# Antibody Fv design against a PTS EIIA type-2 domain-containing protein

The target is a PTS EIIA type-2 domain-containing protein from an uncultured bacterium.

Target sequence: MGSKKRVFEQAGVLFEAHLGLARSVIFDSLFAREKLGSTGLGQGVAIPHGRIKGLKQAAGAFMRLASPVPFDSPDGRPVNLLFILLVPEQATEEHLQILSELAQRFSDRAFRENLQQASDVTAVISLFQA

Starting Fv, numbered sequentially along each chain: VH: QVQLVQSGAEVRKPGASVKVSCKASGDSFSKYIYSWVRQAPGQGLEWMGGILLFFDFTNYAQAFQGRVTITANESTSTAYMELSSLRSEDTAIYYCARGVIFYLAGDYWGAGTLVTVSS VL: DIQMTQSPSTLSASIGDRVTITCRASEGVDKRLAWYQQKPGKAPKLLIYKASSLQSGAPSRFSGSGSGTDFTLTISSLQPDDFATYYCQQYKKSPYTFGGGTKLEIK

The two are predicted to dock like this:
Amino acid sequence: MGSKKRVFEQAGVLFEAHLGLARSVIFDSLFAREKLGSTGLGQGVAIPHGRIKGLKQAAGAFMRLASPVPFDSPDGRPVNLLFILLVPEQATEEHLQILSELAQRFSDRAFRENLQQASDVTAVISLFQA
Amino acid sequence: QVQLVQSGAEVRKPGASVKVSCKASGDSFSKYIYSWVRQAPGQGLEWMGGILLFFDFTNYAQAFQGRVTITANESTSTAYMELSSLRSEDTAIYYCARGVIFYLAGDYWGAGTLVTVSS
Amino acid sequence: DIQMTQSPSTLSASIGDRVTITCRASEGVDKRLAWYQQKPGKAPKLLIYKASSLQSGAPSRFSGSGSGTDFTLTISSLQPDDFATYYCQQYKKSPYTFGGGTKLEIK
């Protein structure tokens, strides 16, 4: 994974495989939002997000990259922990609260360290559900 | 340290509009929610609305829906609140407050802008 | 809208006292609750967020507790600088409403 663009392509594949959403629609939404300004939060973390026409419920996917990628984060650090958040086109207060909760969890150093040290993808997914 | 510098006091007639500005120092303006909270003389705090450019989100308290417009300019790191159709009961100190998206509470506040609405 | 009910509205106390202020939400707000201190002529200042997390720079004698609908702000040993009005605010559901305030006065 060498670039922000490739990260969003992989996110599209992931969501298509698990939820049946068209990967090109996902990529276009994530990239369009990112072009307005980085979704990097610092500390190696980003929460890319996008509004998806026709989506009925918010959907999320976690990605841990083997090699961190440049993300224009506020602290200048490259990103290797991402939570991709897709929301319905008419995003509501509920979706803001989901974003807020994710940002809060990523602000916790212990949580970030657990995600970095998890031995497999299934273990990482369980940490987000806790 | 973050500072929120608000525009100066305003005097208006009933039926007019007022626009208050809030310039934030520091980085990452778009990643914070900027809220407007007012306090009438001798009264408590009333949340009016907020804007978070990071999520393309703007929301208003129902009591102000249709009269309040909240906007922001990232290039100048400035949030704005415009209140229209002013009434005498709109006389208050108007605060801007910044919130991190982590907990949305106002961690830094402007000094307030007094808006006086009188005939 | 979620109503936030603070009690008492006024509280008289002496330096060194342990003071407790309560805040009740009309519906559950989880831990999305903040406490502010406001002195006359000044903007509010954040003391507690997430119901119990002390804001950086706030004195350690302040603590918060609660979840859901019932919340408490405690000052373990009242100092002269603590005489002010205190507000709770929920930030779970817009509008992010405040309580009516508790004025803490010197006895």
């Amino acid at each position: 994974m060498g670039s922000k663009k490739r990260v969003f392509e992989q996110a599209g594949v992931l969501f298509e495989a698990h939820l049946g959403l068209a990967r090109s629609v996902i990529f276009d939404s994530l990239f369009a939002r990112e072009k307005l300004g980085s979704t990097g939060l610092g500390q190696g973390v980003a929460i890319p997000h996008g509004r998806i026409k026709g989506l009925k419920q918010a959907a999320g996917a976690f990605m841990r990259l083997a090699s961190p990628v440049p993300f224009d984060s506020p602290d200048g650090r490259p990103v290797n922990l991402l939570f991709i958040l897709l929301v319905p086109e008419q995003a509501t207060e509920e979706h803001l609260q989901i974003l807020s909760e994710l940002a809060q969890r990523f602000s916790d150093r212990a949580f970030r360290e657990n995600l970095q040290q998890a031995s497999d993808v299934t273990a990482v997914i369980s940490l987000f559900q806790a | 340290q973050v500072q929120l510098v608000q525009s100066g006091a305003e005097v208006r007639k009933p039926g007019a509009s007022v626009k208050v500005s809030c310039k934030a120092s520091g980085d990452s303006f778009s990643k914070y929610i900027y809220s407007w909270v007012r306090q009438a003389p001798g009264q408590g705090l009333e949340w009016m609305g907020g804007i978070l450019l990071f999520f393309d989100f703007t929301n208003y308290a129902q009591a102000f829906q249709g009269r309040v417009t909240i906007t922001a300019n990232e290039s100048t790191s400035t949030a704005y609140m415009e209140l229209s159709s002013l009434r005498s009961e709109d006389t208050a100190i108007y605060y801007c407050a910044r919130g991190v998206i982590f907990y949305l509470a106002g961690d830094y506040w402007g000094a307030g802008t007094l808006v006086t609405v009188s005939s | 809208d979620i109503q936030m009910t603070q009690s008492p509205s006024t509280l008289s106390a002496s330096i060194g006292d342990r003071v407790t202020i309560t805040c009740r939400a009309s519906e559950g707000v989880d831990k999305r609750l903040a406490w502010y201190q406001q002195k006359p002529g000044k903007a509010p200042k954040l003391l507690i967020y997430k119901a119990s997390s002390l804001q950086s720079g706030a004195p350690s004698r302040f603590s918060g507790s609660g979840s859901g609908t019932d919340f408490t702000l405690t000052i373990s040993s009242l100092q002269p600088d603590d005489f002010a009005t205190y507000y709770c605010q929920q930030y779970k559901k817009s509008p992010y409403t405040f309580g009516g305030g508790t004025k803490l006065e010197i006895k």

All structures here are computer models, and the effects on binding are predicted from them, not measured.

## 1. VH S28R + VH F55I + VL Y96E

This design is predicted to weaken binding greatly relative to the start. Beforehand, VH Phe55 in CDR-H2 nestles among target His49, Val87, His95, Leu96 and Leu99, VL Tyr96 hydrogen-bonds to target Glu93, and VH Ser28 grazes target Pro74. The mutant has no reliable pose. Isoleucine may underfill the largely hydrophobic pocket and glutamate may repel Glu93, but the effects cannot be separated.

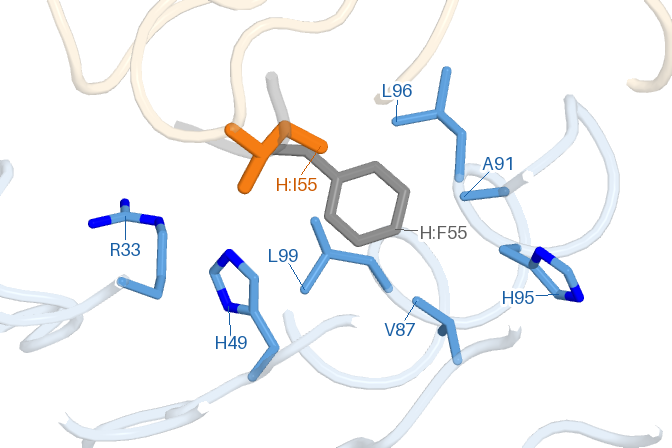
VH F55I overlaid on the earlier pose near target His49, Val87 and Leu96, with the old side chain gray, the new one orange and target residues blue. Here and below, any dashes link polar atoms that lie close in one sampled model; a bond that most other predictions lack is treated as absent in the text.

## 2. VH F54I + VH F102L + VL K92L

The result is a large predicted loss. In the current lead, VH Phe54 rests against target Thr39, Leu41, His49 and Leu99, while VH Phe102 in CDR-H3 lies along helical target residues Ala103, Gln104 and Ser107. VL Lys92 makes a backbone hydrogen bond with target Gln97. The mutant cannot be placed confidently, though replacing aromatic rings with smaller, branched side chains plausibly costs packing.

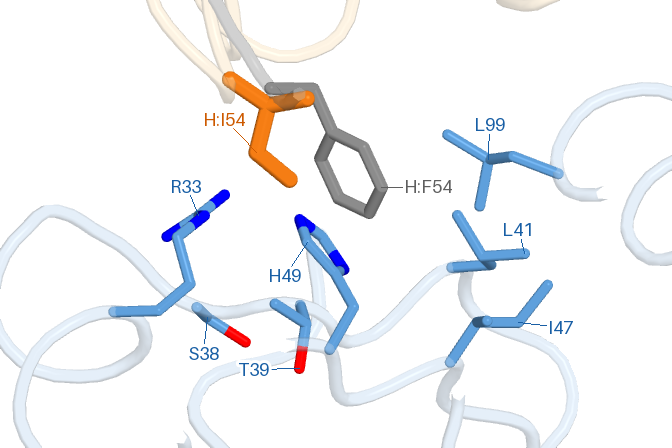
VH F54I overlaid on the earlier pose beside target Thr39, Leu41 and His49.

## 3. VH F54Y + VL R32L + VL Y96F

These mutations are predicted to diminish binding. Leucine cannot reproduce the salt bridge from VL Arg32 to target Glu101 or its hydrogen bond to target Gln97. Phenylalanine lacks the hydroxyl that VL Tyr96 offers target Glu93, while the ring at VH 54 gains one. Lost polar contacts are a reasonable explanation, but there is no dependable pose to confirm it.

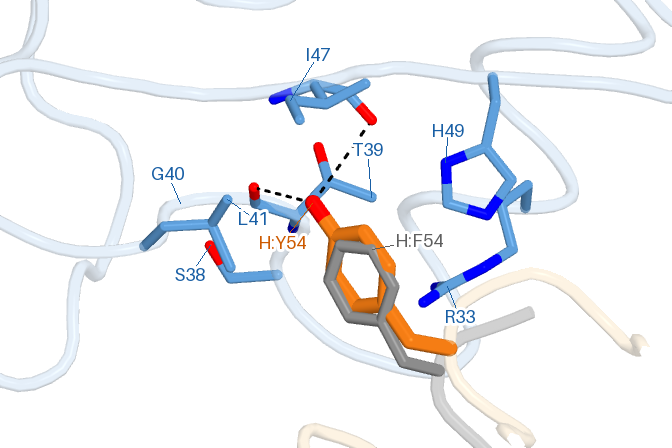
VH F54Y with target Arg33, Thr39, Leu41 and His49.

## 4. VH F55D

By the score, this single mutation is far inferior to the current lead. It puts a short, charged side chain where a ring met target Val87, Leu96 and Leu99, and no convincing pose emerges. Burying a carboxylate is costly, so this pocket probably needs a large nonpolar occupant.

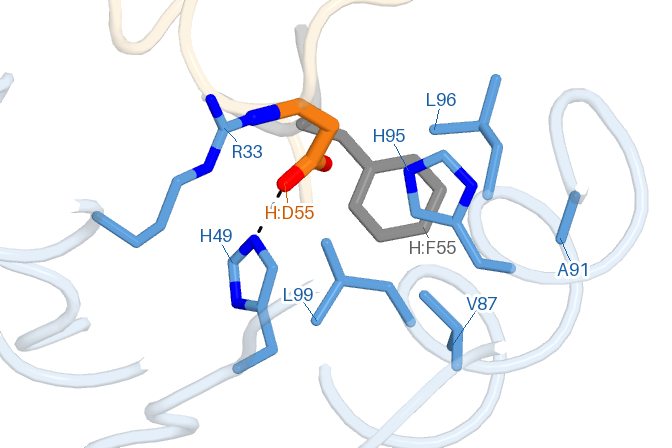
VH F55D among target Val87, His95, Leu96 and Leu99.

## 5. VL K50L

This mutation gives a predicted gain, and the design becomes the current lead. VL Lys50 in CDR-L2 only brushes target Gln104, whereas leucine packs against it. A compact nonpolar side chain may sit better on this helix than a flexible, charged one. Elsewhere, VH Lys31 picks up contact with target Pro74.

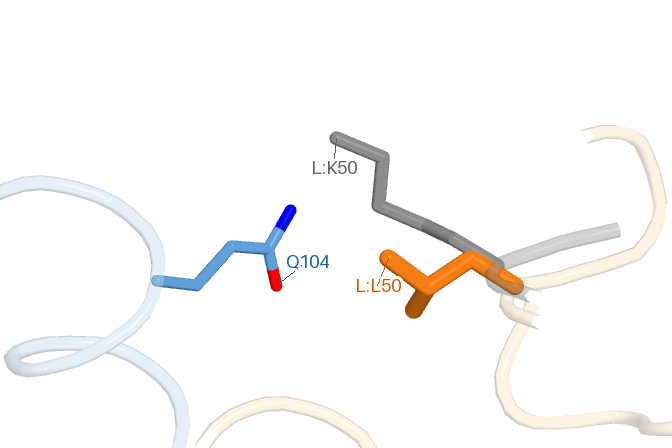
VL K50L beside target Gln104.

## 6. VH F54Y + VL Y91I + VL S94L

The combination is predicted to strengthen binding greatly, and it joins VL K50L in the current lead. The pose shifts. VH Tyr54 leaves the patch around target Leu41 to lie against target Arg33, Leu36 and Arg51, with a backbone hydrogen bond to Arg51 that VH Phe55 no longer makes. In the new pose, VH Phe102 occupies the Leu41 patch. VH Ser28 gains packing on target Leu36, and VH Lys31 trades target Ser38 and Pro74 for Arg33 and Leu36.

In CDR-L3, VL Leu94 packs against target Glu93 and forms a backbone hydrogen bond with it, where serine hardly reached. VL Ile91 gives up a backbone hydrogen bond to target Gln97. No mutation can be credited alone, and since VH F54Y also appears in design 3, its value may depend on context.

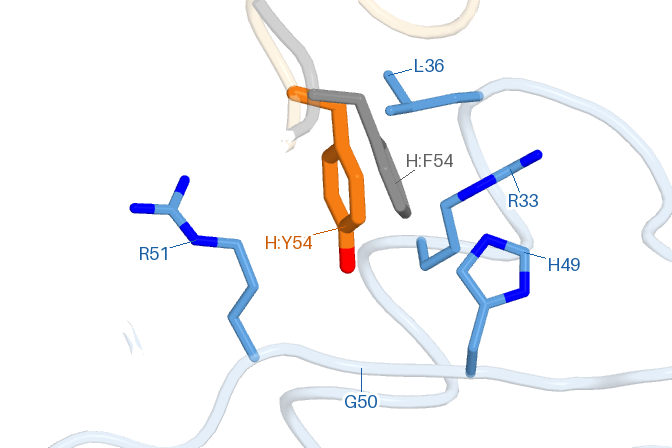
VH F54Y near target Arg33, Leu36 and Arg51, with the earlier binder overlaid on the new pose.

## 7. VH F57S

A large predicted loss follows. VH Phe57 in CDR-H2 covers target Thr92, Glu93 and Leu96, where a loop enters a helix. The mutant's placement is uncertain, but serine is probably too small and polar to replace that cover.

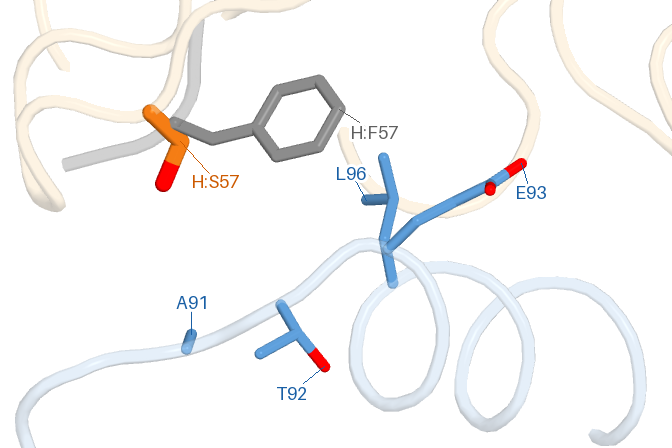
VH F57S overlaid on the earlier pose by target Thr92, Glu93 and Leu96.

## 8. VH Y54K

Lysine here is predicted to diminish binding sharply. VH Tyr54 lies against target Arg33, Leu36 and Arg51, and aromatic rings pair well with arginine's flat, charged head. No reliable pose is found for lysine, which likely both loses that packing and repels the arginines.

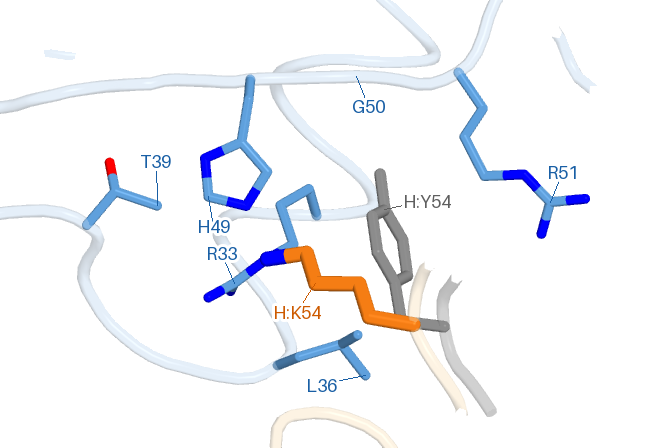
VH Y54K overlaid on the earlier pose near target Arg33, Leu36 and Arg51.

## 9. VL L94Y

Predicted binding is essentially unchanged, and the current lead keeps leucine. Tyrosine preserves both the packing and the backbone hydrogen bond with target Glu93. Its ring and hydroxyl appear to be tolerated without adding anything.

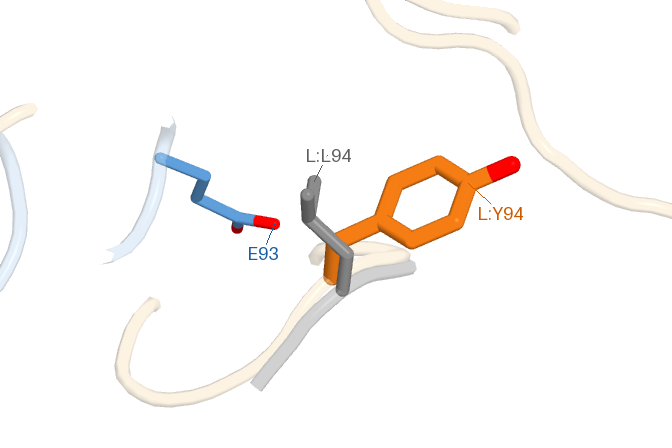
VL L94Y next to target Glu93.

## 10. VH D27R + VH S28I + VH L104I

This design is far inferior by the score. In CDR-H1 of the current lead, VH Ser28 hydrogen-bonds to the backbone of target Leu36, which VH Asp27 merely grazes. VH Leu104 has only marginal contact with target Gln97. Losing the serine hydroxyl may matter, as may the charge reversal, but without a trustworthy pose the cause stays open.

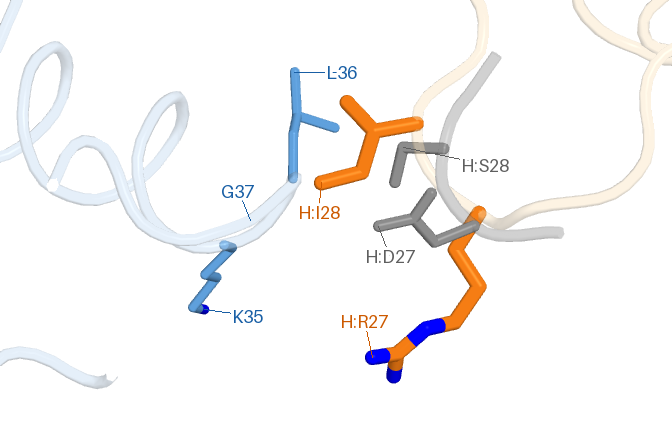
VH D27R + VH S28I overlaid on the earlier pose by target Lys35, Leu36 and Gly37.

## 11. VH F102L

On its own, this mutation is predicted to weaken binding substantially. VH Phe102 fills a pocket of target Thr39, Leu41, Ile47, His49 and Leu99 and makes a backbone hydrogen bond with target Ser100. Leucine reaches only Leu41 and Leu99 and loses that bond. The pocket seems to need the ring's size and shape as well as its hydrophobicity.

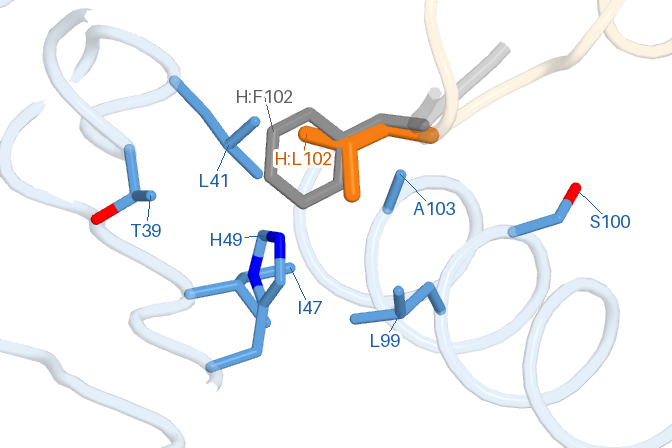
VH F102L among target Thr39, Leu41, Ile47, His49 and Leu99.

## 12. VH L104F

The larger side chain brings a steep predicted loss. VH Leu104 scarcely meets target Gln97, while phenylalanine packs against target Ser100. However, VH Ile101 loses its contact with target Leu96, and VH Phe102 its backbone hydrogen bond to Ser100. The added bulk probably unsettles more valuable neighbors in CDR-H3.

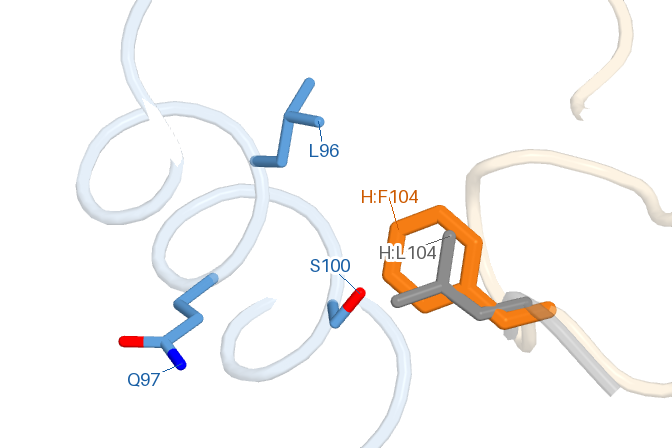
VH L104F with target Leu96, Gln97 and Ser100.

## 13. VH L52I + VL K31R + VL L50H

By the score, this design is level with the current lead and is not carried forward. VH Ile52 contacts target Leu96 as leucine did. VL His50 keeps its packing and adds hydrogen bonds with target Ser100 and Gln104, while VL Arg31 still touches Gln104 but loses its backbone hydrogen bond there.

Elsewhere, VL Tyr96 gains packing on target Glu93, VH Phe102 loses target Thr39, and VL Arg32 and Lys92 lose backbone-mediated bonds with target Gln97. The gains and losses appear to cancel.

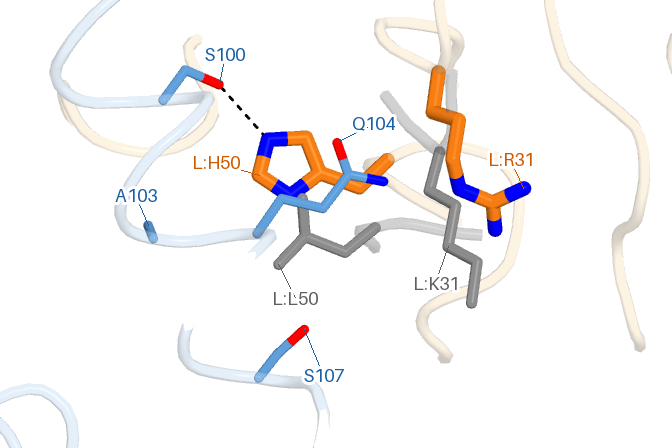
VL K31R + VL L50H near target Ser100 and Gln104.

## 14. VL R32Y + VL K92N + VL Y96R

Together these are predicted to diminish binding severely. In the current lead, VL Arg32, Lys92 and Tyr96 all hydrogen-bond with target Gln97. Arg32 also lies against target Ser100 and Glu101, and Tyr96 bonds to target Glu93. The mutant yields no dependable pose, so disruption of this polar network is likely but cannot be pinned on one mutation.

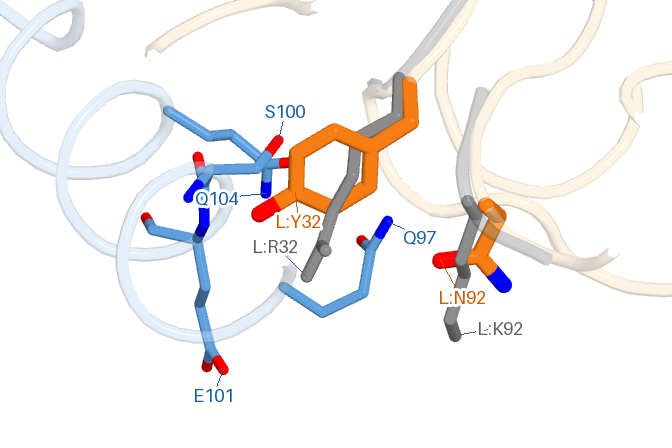
VL R32Y + VL K92N overlaid on the earlier pose near target Gln97, Ser100 and Glu101.

## The final design and what the target wants

Design 6 is the best overall and is far superior to the start by the score. It carries VH F54Y + VL K50L + VL Y91I + VL S94L.

Final sequence: VH: QVQLVQSGAEVRKPGASVKVSCKASGDSFSKYIYSWVRQAPGQGLEWMGGILLYFDFTNYAQAFQGRVTITANESTSTAYMELSSLRSEDTAIYYCARGVIFYLAGDYWGAGTLVTVSS VL: DIQMTQSPSTLSASIGDRVTITCRASEGVDKRLAWYQQKPGKAPKLLIYLASSLQSGAPSRFSGSGSGTDFTLTISSLQPDDFATYYCQQIKKLPYTFGGGTKLEIK

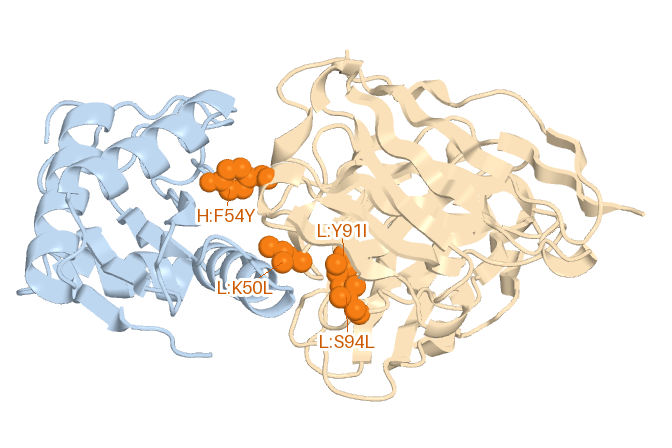
The final complex, with the target pale blue, the binder pale orange and side chains that differ from the start as orange spheres.

The predictions favor an aromatic core from VH: Phe55 against target Val87, Leu96 and Leu99, Phe57 over target Thr92 and Glu93, Phe102 in the pocket around target Leu41 and Ile47, and Tyr54 against target Arg33 and Arg51. Every nonaromatic replacement tried alone at these positions gives a large predicted loss.

Around that core, they favor keeping the hydrogen-bonding side chains of VL Arg32 and Tyr96 near target Gln97, and VH Ser28 at target Leu36, although this evidence comes from combined mutations. Leucine is preferred to lysine at VL 50 beside target Gln104, and either leucine or tyrosine suits VL 94 at target Glu93.

The predictions argue against charge in the pocket around VH 55, lysine facing the target's arginines, and extra bulk at VH 104, where a new contact comes at the expense of its neighbors.